The target was the 16S rRNA aminocarboxypropyltransferase of Thermoplasma volcanium.

Target sequence: MTGIYYLYLRQDDPKKATMRKLERFGLAKRVDIKGVGLKLVLTPYADIFLSREDAVLYEKYGLCVIEGSWNKIDSIKSLKFRIERRLPALLAANPVNYGKIGILSSVEATAAALYIIGYWDTAYALLSKFSWGLNFIKLNENPLNEYSTADRSEIKKIEESYFG

Starting minibinder: METKKQKFKKKLIKIAIEQLKDAYQHTMANGEEEELKKYMTEEDLKELEASEDPPEAMSPVLEKHKDVFKKFKSKDFVFSIFAFLYKLFQE

Predicted structure:
């Protein structure tokens, strides 16, 4: 049922372990590196922006986000996943990083990806498990809507019009 | 002429004030109202809501409660929203 996965790199702060909370609700599933396969991986190190064109890849292989501490990020930086995408700029709405550009919690990154590829109901369902979660959609409503209707080639221009 | 970025900033200020109100009320509902009321009152929130120009009304509220950053240790969410609003007003 759920096509939502996370690669766990250890997160000691429970406020930052948002995908583990979603797993307890049956809304996400943990995978290890061998289990990533062809899943669409969200990573800041990808060369390609996520766009609505990726809906087909999500539907076929699922979406995988990375949840972990900075101690493990160097190992991810050197990894090349089979299918990887980077999110365009968005504002965090979580209590730790509210208003900061690009410093999203794992659930915010997951919801942003789902929203951009057209799975709005799923994005809302994930965020609703957090008292602050729906703030993310409201705060980013304008850029999210533009990203979700744009072709991949347009994403950078939209990003610059809001954050450049 | 007003740019998309400028229009977004104005919208962000309004939304962040609404989310500040919600964070404040959530904190009050969780039984932490005595500490928070020392720095921000329901009257402050109502004044911001009733303002004809909430972005311009926000500066006196921010100045009045700037000590929240120094004294209040357990309300990271309220502080985070204040910090964001402060940055928007500095730009």
């Amino acid at each position: 049922m759920t096509g939502i996965y996370y690669l766990y790199l250890r997160q000691d702060d429970p406020k930052k372990a948002t995908m583990r909370k979603l797993e307890r609700f049956g809304l996400a599933k943990r995978v290890d590196i061998k289990g990533v396969g062809l899943k669409l991986v969200l990573t800041p190190y990808a060369d390609i922006f996520l766009s609505r064109e990726d809906a087909v890849l999500y539907e076929k292989y699922g979406l995988c986000v990375i949840e972990g501490s900075w101690n493990k990020i160097d190992s991810i930086k050197s990894l090349k996943f089979r299918i990887e995408r980077r999110l365009p700029a968005l504002l965090a709405a979580n209590p730790v990083n509210y208003g900061k550009i690009g410093i999203l919690s794992s659930v915010e990154a997951t919801a942003a990806a789902l929203y951009i590829i057209g799975y709005w109901d799923t994005a809302y369902a994930l965020l609703s498990k957090f008292s602050w979660g729906l703030n993310f959609i409201k705060l980013n409503e304008n850029p999210l809507n533009e990203y979700s209707t744009a072709d991949r080639s347009e994403i950078k221009k939209i990003e610059e019009s809001y954050f450049g | 002429m007003e740019t998309k970025k400028q229009k977004f900033k104005k919208k962000l200020i309004k939304i962040a004030i609404e989310q500040l109100k919600d964070a404040y009320q959530h904190t009050m509902a969780n039984g932490e109202e005595e500490e928070l009321k020392k720095y921000m009152t329901e009257e402050d929130l109502k004044e911001l809501e009733a303002s004809e120009d909430p972005p311009e009304a926000m500066s006196p509220v921010l100045e009045k409660h700037k000590d929240v950053f120094k004294k209040f240790k357990s309300k990271d969410f309220v502080f985070s929203i204040f910090a964001f609003l402060y940055k928007l007003f500095q730009e």

Every structure and binding outcome described here was computed, and none was measured.

The first step changed the binder's glutamine 19 to serine, tyrosine 39 to lysine and histidine 65 to tyrosine. Only Gln19, on helix 1, had held the target, hydrogen bonding to its Tyr98 and Asn135 backbone. The predicted change in binding was negligible, and the start remained the running best. Ser19 bonded to both partners, suggesting that a short polar side chain could serve here.

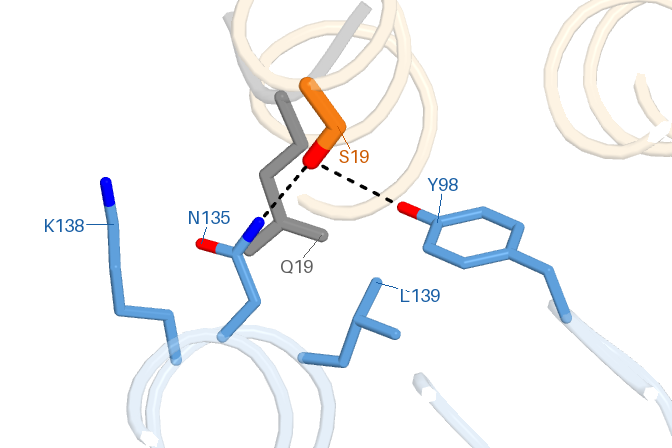
Glutamine 19 to serine beside target Tyr98 and Asn135, with the old side chain gray, the new one orange and target residues blue. Throughout, dashed lines are the polar contacts of just the one model drawn; the text follows the consensus of the predictions, so the two can differ.

Next came glutamine 19 to asparagine, serine 80 to asparagine and glutamine 90 to leucine. On helix 5, Ser80 had bonded to the target's Pro95 backbone, while Gln90 had no steady partner. With these mutations in the running best, predicted binding held steady, and they were dropped. Asn19 and Asn80 kept the old partners, Asn80 adding the target's Val96 backbone, so the amides probably did much the same work.

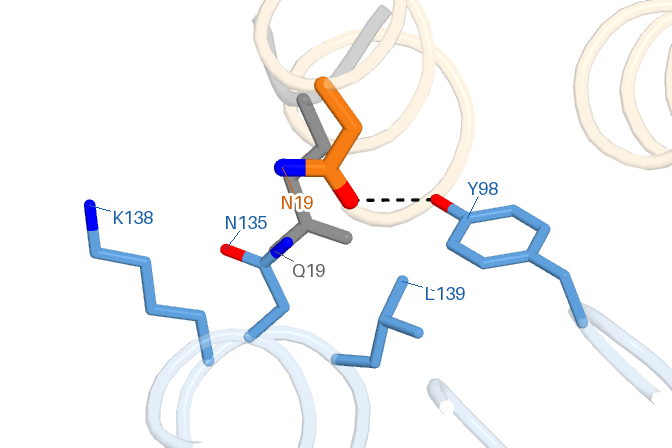
Glutamine 19 to asparagine beside target Tyr98 and Asn135.

The third step combined phenylalanine 8 to tyrosine, proline 55 to glutamate, phenylalanine 77 to isoleucine and serine 80 to asparagine. Phe8, on helix 1, had nestled among the target's Leu91, Asn142, Pro143, Tyr162 and Phe163, and Phe77, on helix 5, against its Pro95, Tyr98 and Trp132. Pro55 had no steady contact. As a result, predicted affinity increased, and all four were carried forward. Tyr8 kept most of the ring's packing and bonded to the target's Leu139 backbone, while Ile77 gave up Trp132. The new hydroxyl was a plausible contributor, though it was not tested alone.

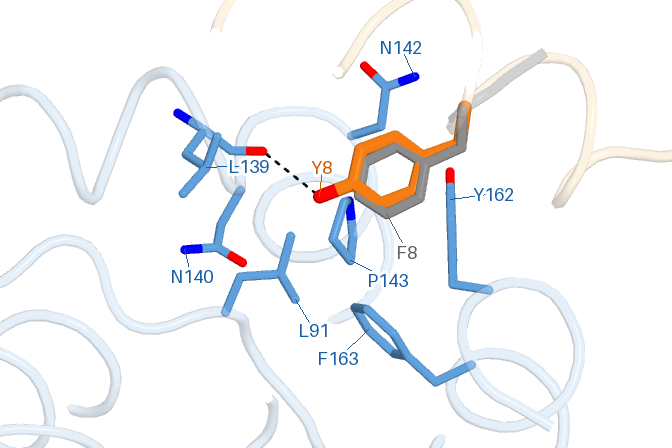
Phenylalanine 8 to tyrosine among target Leu139, Asn142, Pro143, Tyr162 and Phe163.

Glutamine 19 to asparagine returned with glutamate 32 to aspartate and phenylalanine 69 to leucine, the latter two off the interface. The resulting complex was likely no different in strength from that of the running best, which stood. Asn19 lost the bond to the target's Asn135 backbone but kept the one to Tyr98, which may have sufficed.

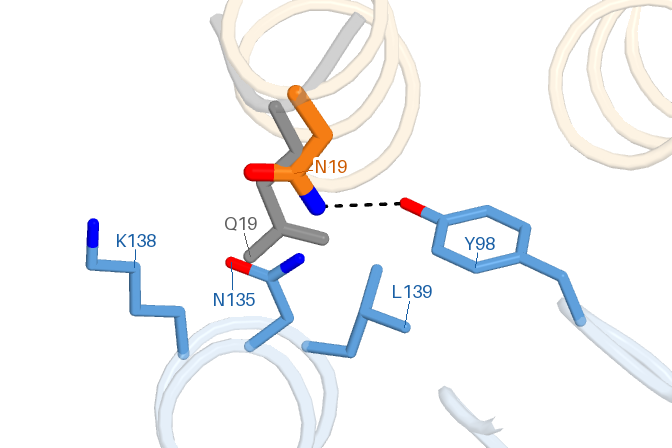
Glutamine 19 to asparagine with target Tyr98, Asn135, Lys138 and Leu139.

The fifth step changed tyrosine 8 to threonine, alanine 16 to isoleucine and lysine 87 to histidine. Unlike the well-packed Tyr8, Ala16 had only grazed the target's Tyr98, and Lys87 had no steady partner. With these mutations, expected affinity fell sharply. Thr8 reached only the target's Tyr162, which binder Lys4 and Lys5 stopped touching, and Ile16 met target Leu139. Thinner packing, added bulk at position 16 or the histidine could each have contributed.

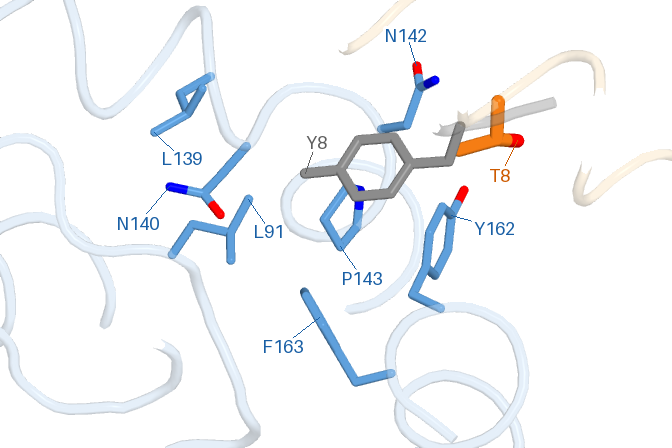
Tyrosine 8 to threonine among target Leu139, Pro143, Tyr162 and Phe163.

Lysine 5 to methionine and lysine 11 to histidine followed, both on helix 1. Lys5 had touched the target's Tyr162 and Gly164 backbone, while Lys11 had formed a salt bridge with its Glu141 and a hydrogen bond with Asn142. The computed change in binding was minimal, and neither was kept. Met5 lay against target Phe163, and His11 rested on Glu141 and bonded to the target's Lys138 backbone, perhaps offsetting the losses.

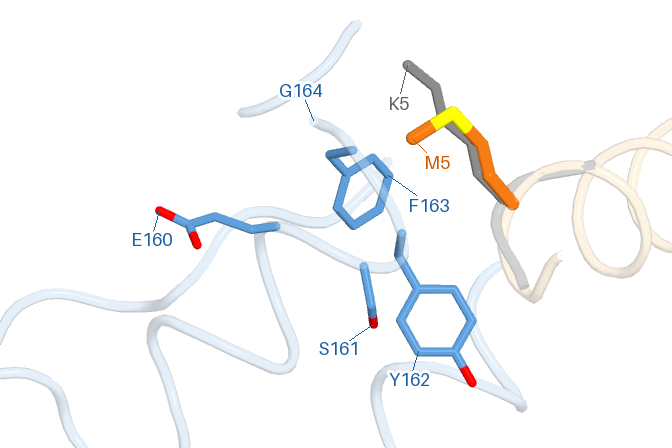
Lysine 5 to methionine near target Tyr162, Phe163 and Gly164.

The seventh step made four mutations: lysine 4 to tyrosine, tyrosine 8 to leucine, leucine 12 to valine and isoleucine 77 to leucine. On helix 1, Lys4 had paired with the target's Glu146, and Leu12 had leaned on its Leu91 and Leu139. When these entered the running best, modelled binding declined. Leu77 kept the old contacts, but Tyr4 and Val12 hardly reached the target, Leu8 met only its Tyr162, and both of helix 1's salt bridges vanished. Several losses along one helix probably added up.

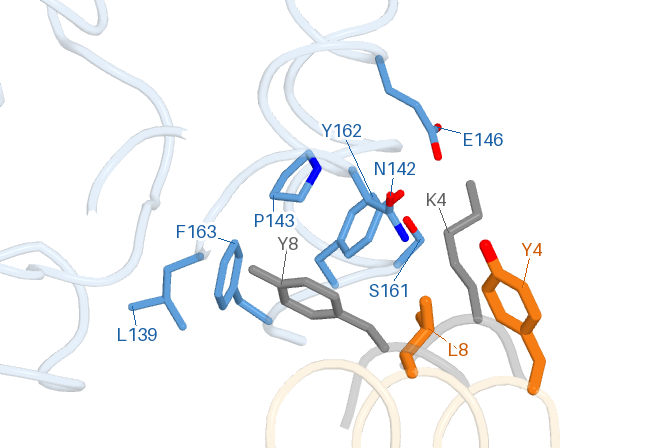
Tyrosine 8 to leucine and lysine 4 to tyrosine near target Pro143, Glu146 and Tyr162.

Lysine 11 to glutamate, replacing the partner of target Glu141, was then paired with glutamine 19 to serine. Predicted affinity decreased as a result. Glu11 merely brushed the target's Asn142, while Ser19 still bonded to its Tyr98. Since serine had been tolerated before, the likelier cause was a negative charge placed near Glu141.

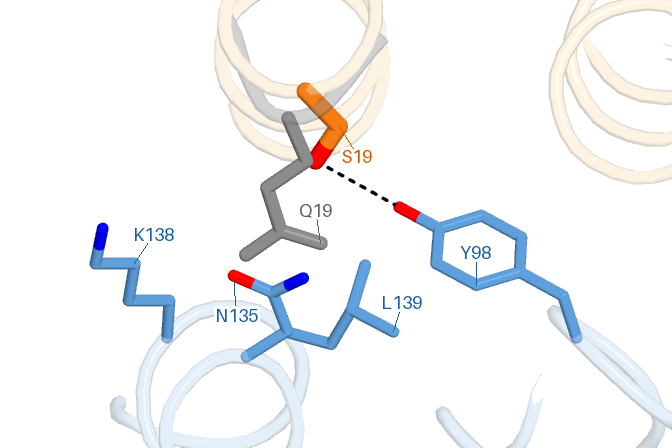
Glutamine 19 to serine near target Tyr98 and Asn135.

The ninth step changed leucine 12 to glutamate, lysine 75 to tryptophan, isoleucine 81 to aspartate and phenylalanine 84 to tyrosine. Lys75, in a loop, had contacted the target's Asp13 and Val96. On helix 5, Ile81 and Phe84 had covered its Tyr98, with Phe84 also on Gly99. This complex was likely far looser than that of the running best. The binder could not be placed reliably, so its new contacts were unknown. Two carboxylates at hydrophobic contact sites were the probable cause, since burying charge is costly.

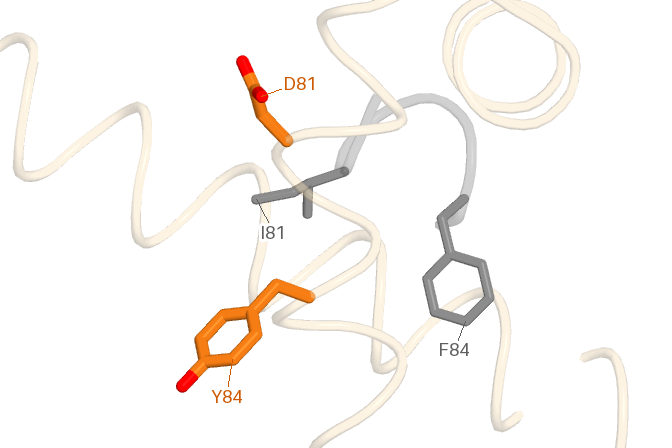
Phenylalanine 84 to tyrosine and isoleucine 81 to aspartate, with the old binder laid onto the new pose.

Lysine 4 to threonine, glutamine 19 to serine and isoleucine 81 to tyrosine next altered one partner of the target's Glu146 and two of its Tyr98. Given these mutations, affinity was expected to decrease. Thr4 still touched target Ser161 and Tyr162 but made no salt bridge, and Tyr81 stayed on Tyr98. The lost charge or the bulkier residue at position 81 may have been responsible.

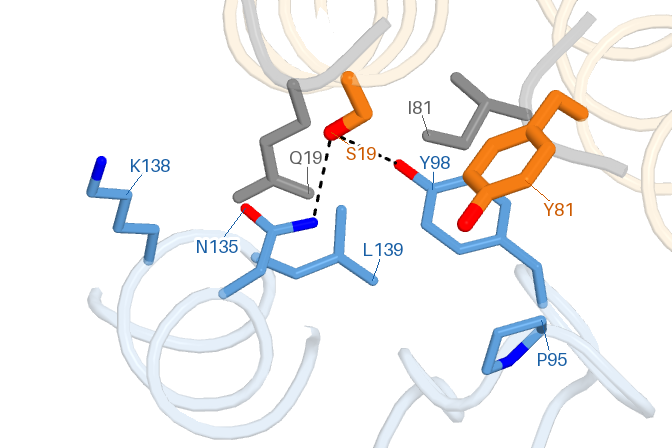
Glutamine 19 to serine and isoleucine 81 to tyrosine around target Pro95, Tyr98 and Asn135.

The eleventh step changed isoleucine 81 to methionine and phenylalanine 84 to leucine, the pair lying over the target's Tyr98. The predicted effect on binding was a decrease. Both new residues kept the old partners, so the contacts explained little, although shape may have mattered as well as hydrophobicity.

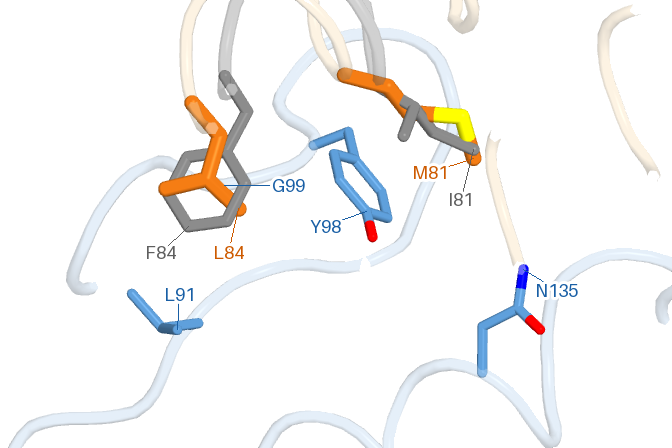
Phenylalanine 84 to leucine and isoleucine 81 to methionine beside target Tyr98 and Gly99.

Histidine 26 to glutamate, on helix 1, came with two loop mutations, phenylalanine 72 to glycine and aspartate 76 to asparagine. Asp76 had skimmed the target's Pro95, and the others had no steady contact. Once they were introduced, predicted binding improved slightly, making this the running best. Glu26 gained a hydrogen bond to target Ser131, a possible reason that could not be separated from the loop changes.

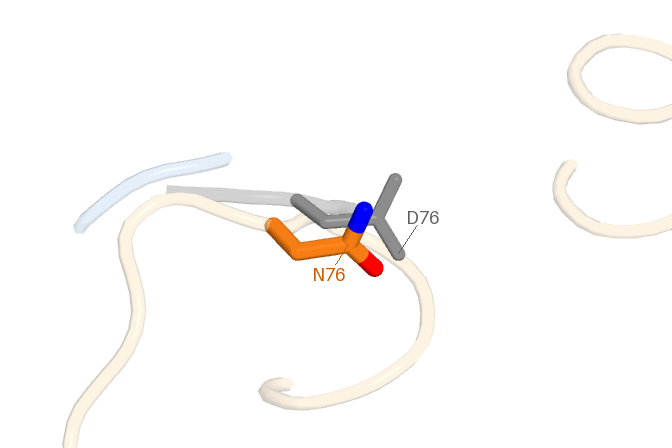
Aspartate 76 to asparagine, with no target residue near enough to draw.

The thirteenth step changed phenylalanine 69 to leucine on helix 4 and phenylalanine 82 to leucine on helix 5. Neither ring had steadily touched the target. Computed affinity increased as a result, and both were carried forward. The leucines also stayed off the interface, and the only gain was binder Lys11 settling back against target Asn142. That hardly explained the result, though the binder's own helices may have packed better.

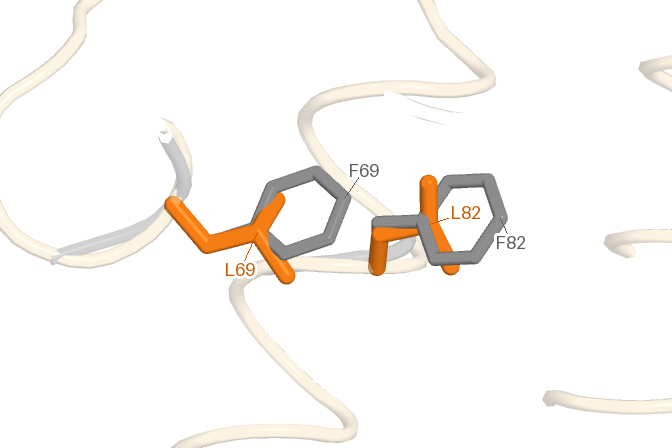
Phenylalanine 69 to leucine and phenylalanine 82 to leucine, with no target residue near enough to draw.

Glutamine 19 to histidine and asparagine 76 to isoleucine followed. Gln19 still bridged the target's Tyr98 and Asn135, and Asn76 lay at the edge of its Pro95. The complex was likely about as tight as that of the running best, which stayed in place. His19 bonded to both partners and also reached target Lys138 and Leu139, but binder Ile15 lost Leu139, so gains and losses may have cancelled.

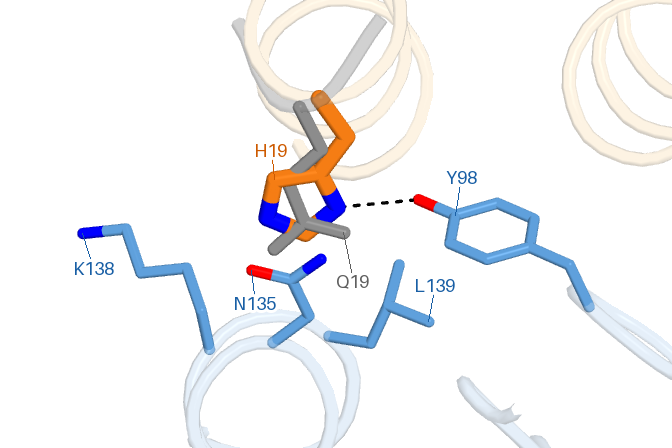
Glutamine 19 to histidine among target Tyr98, Asn135, Lys138 and Leu139.

The fifteenth step joined glutamine 19 to asparagine with alanine 23 to valine and threonine 41 to serine. Neither Ala23, on helix 1, nor Thr41, in a loop, had a steady target contact. With this set, affinity was predicted to fall. Asn19 bonded to the usual partners, but binder Glu26 lost its bond to target Ser131. Asparagine had been tolerated twice, which cast suspicion on its companions.

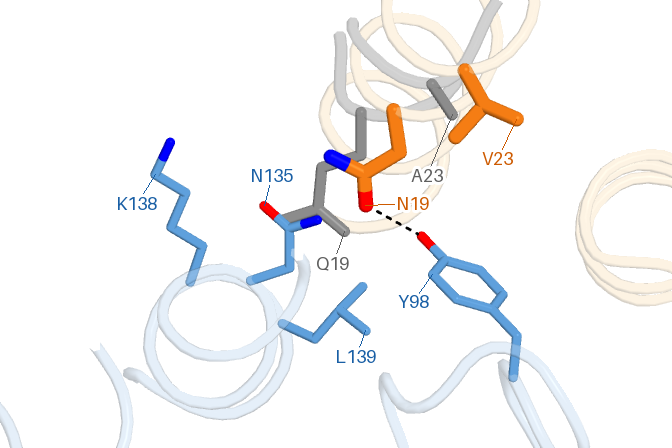
Glutamine 19 to asparagine and alanine 23 to valine, with target Tyr98 and Asn135.

Lysine 4 to leucine and leucine 12 to tryptophan then replaced the partner of target Glu146 and the residue lying on its Leu91 and Leu139. The modelled change in binding was a decrease. Trp12 reached the target's Tyr162 and Phe163 and bonded to its Leu139 backbone, while binder Tyr8 lost that same bond and Leu4 made no salt bridge. The large indole may have competed with Tyr8, though the lost charge could also have mattered.

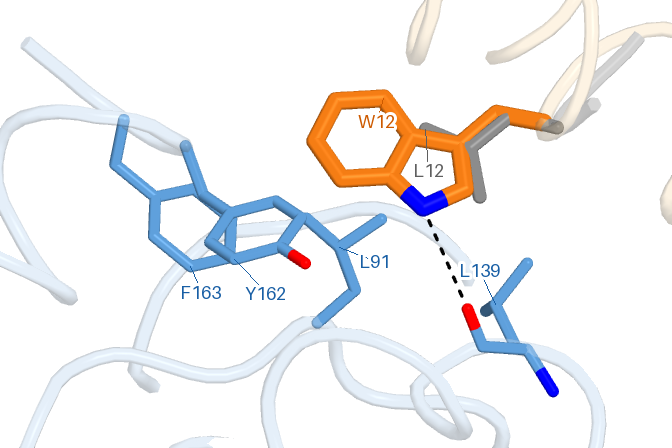
Leucine 12 to tryptophan among target Leu91, Leu139, Tyr162 and Phe163.

The seventeenth step combined glutamine 19 to asparagine with three mutations off the interface: alanine 23 to serine, threonine 41 to serine and alanine 83 to serine. When they were added to the running best, predicted binding declined. Asn19 kept both partners, and the serines found none. The contacts offered little explanation, but a second decline involving positions 23 and 41 hinted at an effect on the binder's fold.

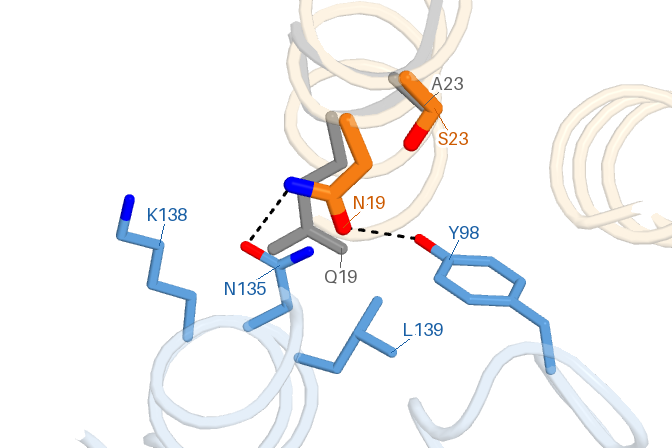
Glutamine 19 to asparagine and alanine 23 to serine, with target Tyr98 and Asn135.

Next were tyrosine 8 to glutamate, lysine 11 to tyrosine and glutamate 26 to threonine, at sites that had bonded to the target's Leu139, Glu141 and Ser131 respectively. Computed affinity held, and the running best was unchanged. Glu8 bonded to target Asn142 and touched Tyr162, Tyr11 bonded to the target's Lys138 backbone, and Thr26 had no partner. The new hydrogen bonds may have made up for the old contacts.

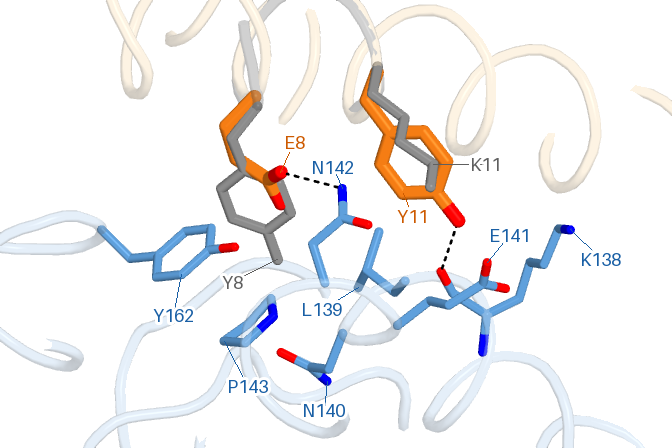
Tyrosine 8 to glutamate and lysine 11 to tyrosine near target Lys138, Glu141, Asn142 and Tyr162.

The nineteenth step changed lysine 5 to histidine, tyrosine 8 to isoleucine and lysine 75 to phenylalanine. Lys5 and Tyr8 had shared the target's Tyr162, and Lys75 had rested on its Val96. With these mutations, affinity was expected to stay put, and none was kept. Phe75 retained Val96, but His5 made only glancing contacts, Ile8 touched only Tyr162, and binder Lys4 lost its salt bridge. The contacts did not explain why this cost so little.

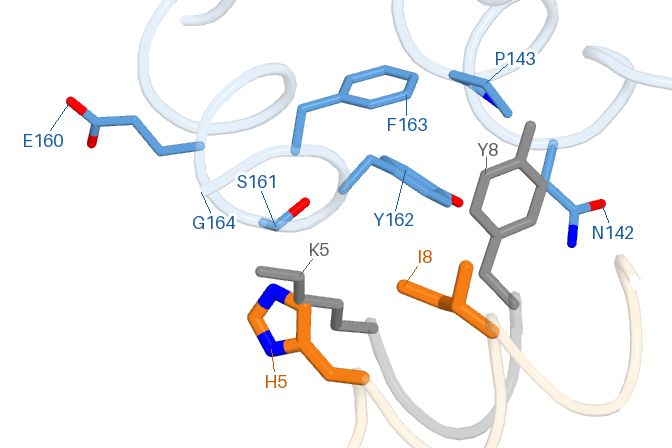
Tyrosine 8 to isoleucine and lysine 5 to histidine near target Pro143, Tyr162 and Gly164.

The best design overall came from the thirteenth step and also carried the mutations of the third and twelfth. It was predicted to bind far better than the start, with a confidently modelled interface.

Final sequence: METKKQKYKKKLIKIAIEQLKDAYQETMANGEEEELKKYMTEEDLKELEASEDPEEAMSPVLEKHKDVLKKGKSKNIVFNILAFLYKLFQE

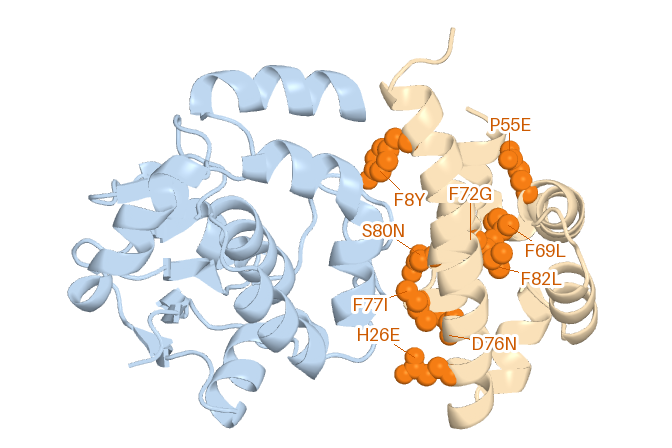
The final complex, with the target pale blue, the binder pale orange and side chains that differ from the start as orange spheres.

The predictions favored a binder that met this target with helices 1 and 5. On helix 1, they favored Leu12 and Ile15 against the target's Leu139, and Tyr8 bonding to that residue's backbone while lying on Pro143, Tyr162 and Phe163. The ring was not indispensable, as variants with glutamate or isoleucine there held level, whereas those with threonine or leucine fell. Binder Lys4 and Lys11 suited the target's acidic Glu146 and Glu141. Every variant replacing Lys4 or Leu12 did worse, though always with other mutations present, while position 11 tolerated histidine and tyrosine. Position 19 accepted several polar side chains that bonded to target Tyr98, and Glu26 may have added a little at target Ser131.

On helix 5, the predictions favored Ile77 and Asn80 at the target's Pro95, and hydrophobic Ile81 and Phe84 over its Tyr98. Away from the interface, they favored binder Leu69 and Leu82 together, with Ala23 and Thr41 left alone. They went against variants with acidic residues at binder positions 11, 12 or 81, valine or tryptophan at 12, or a reshaped pair at 81 and 84.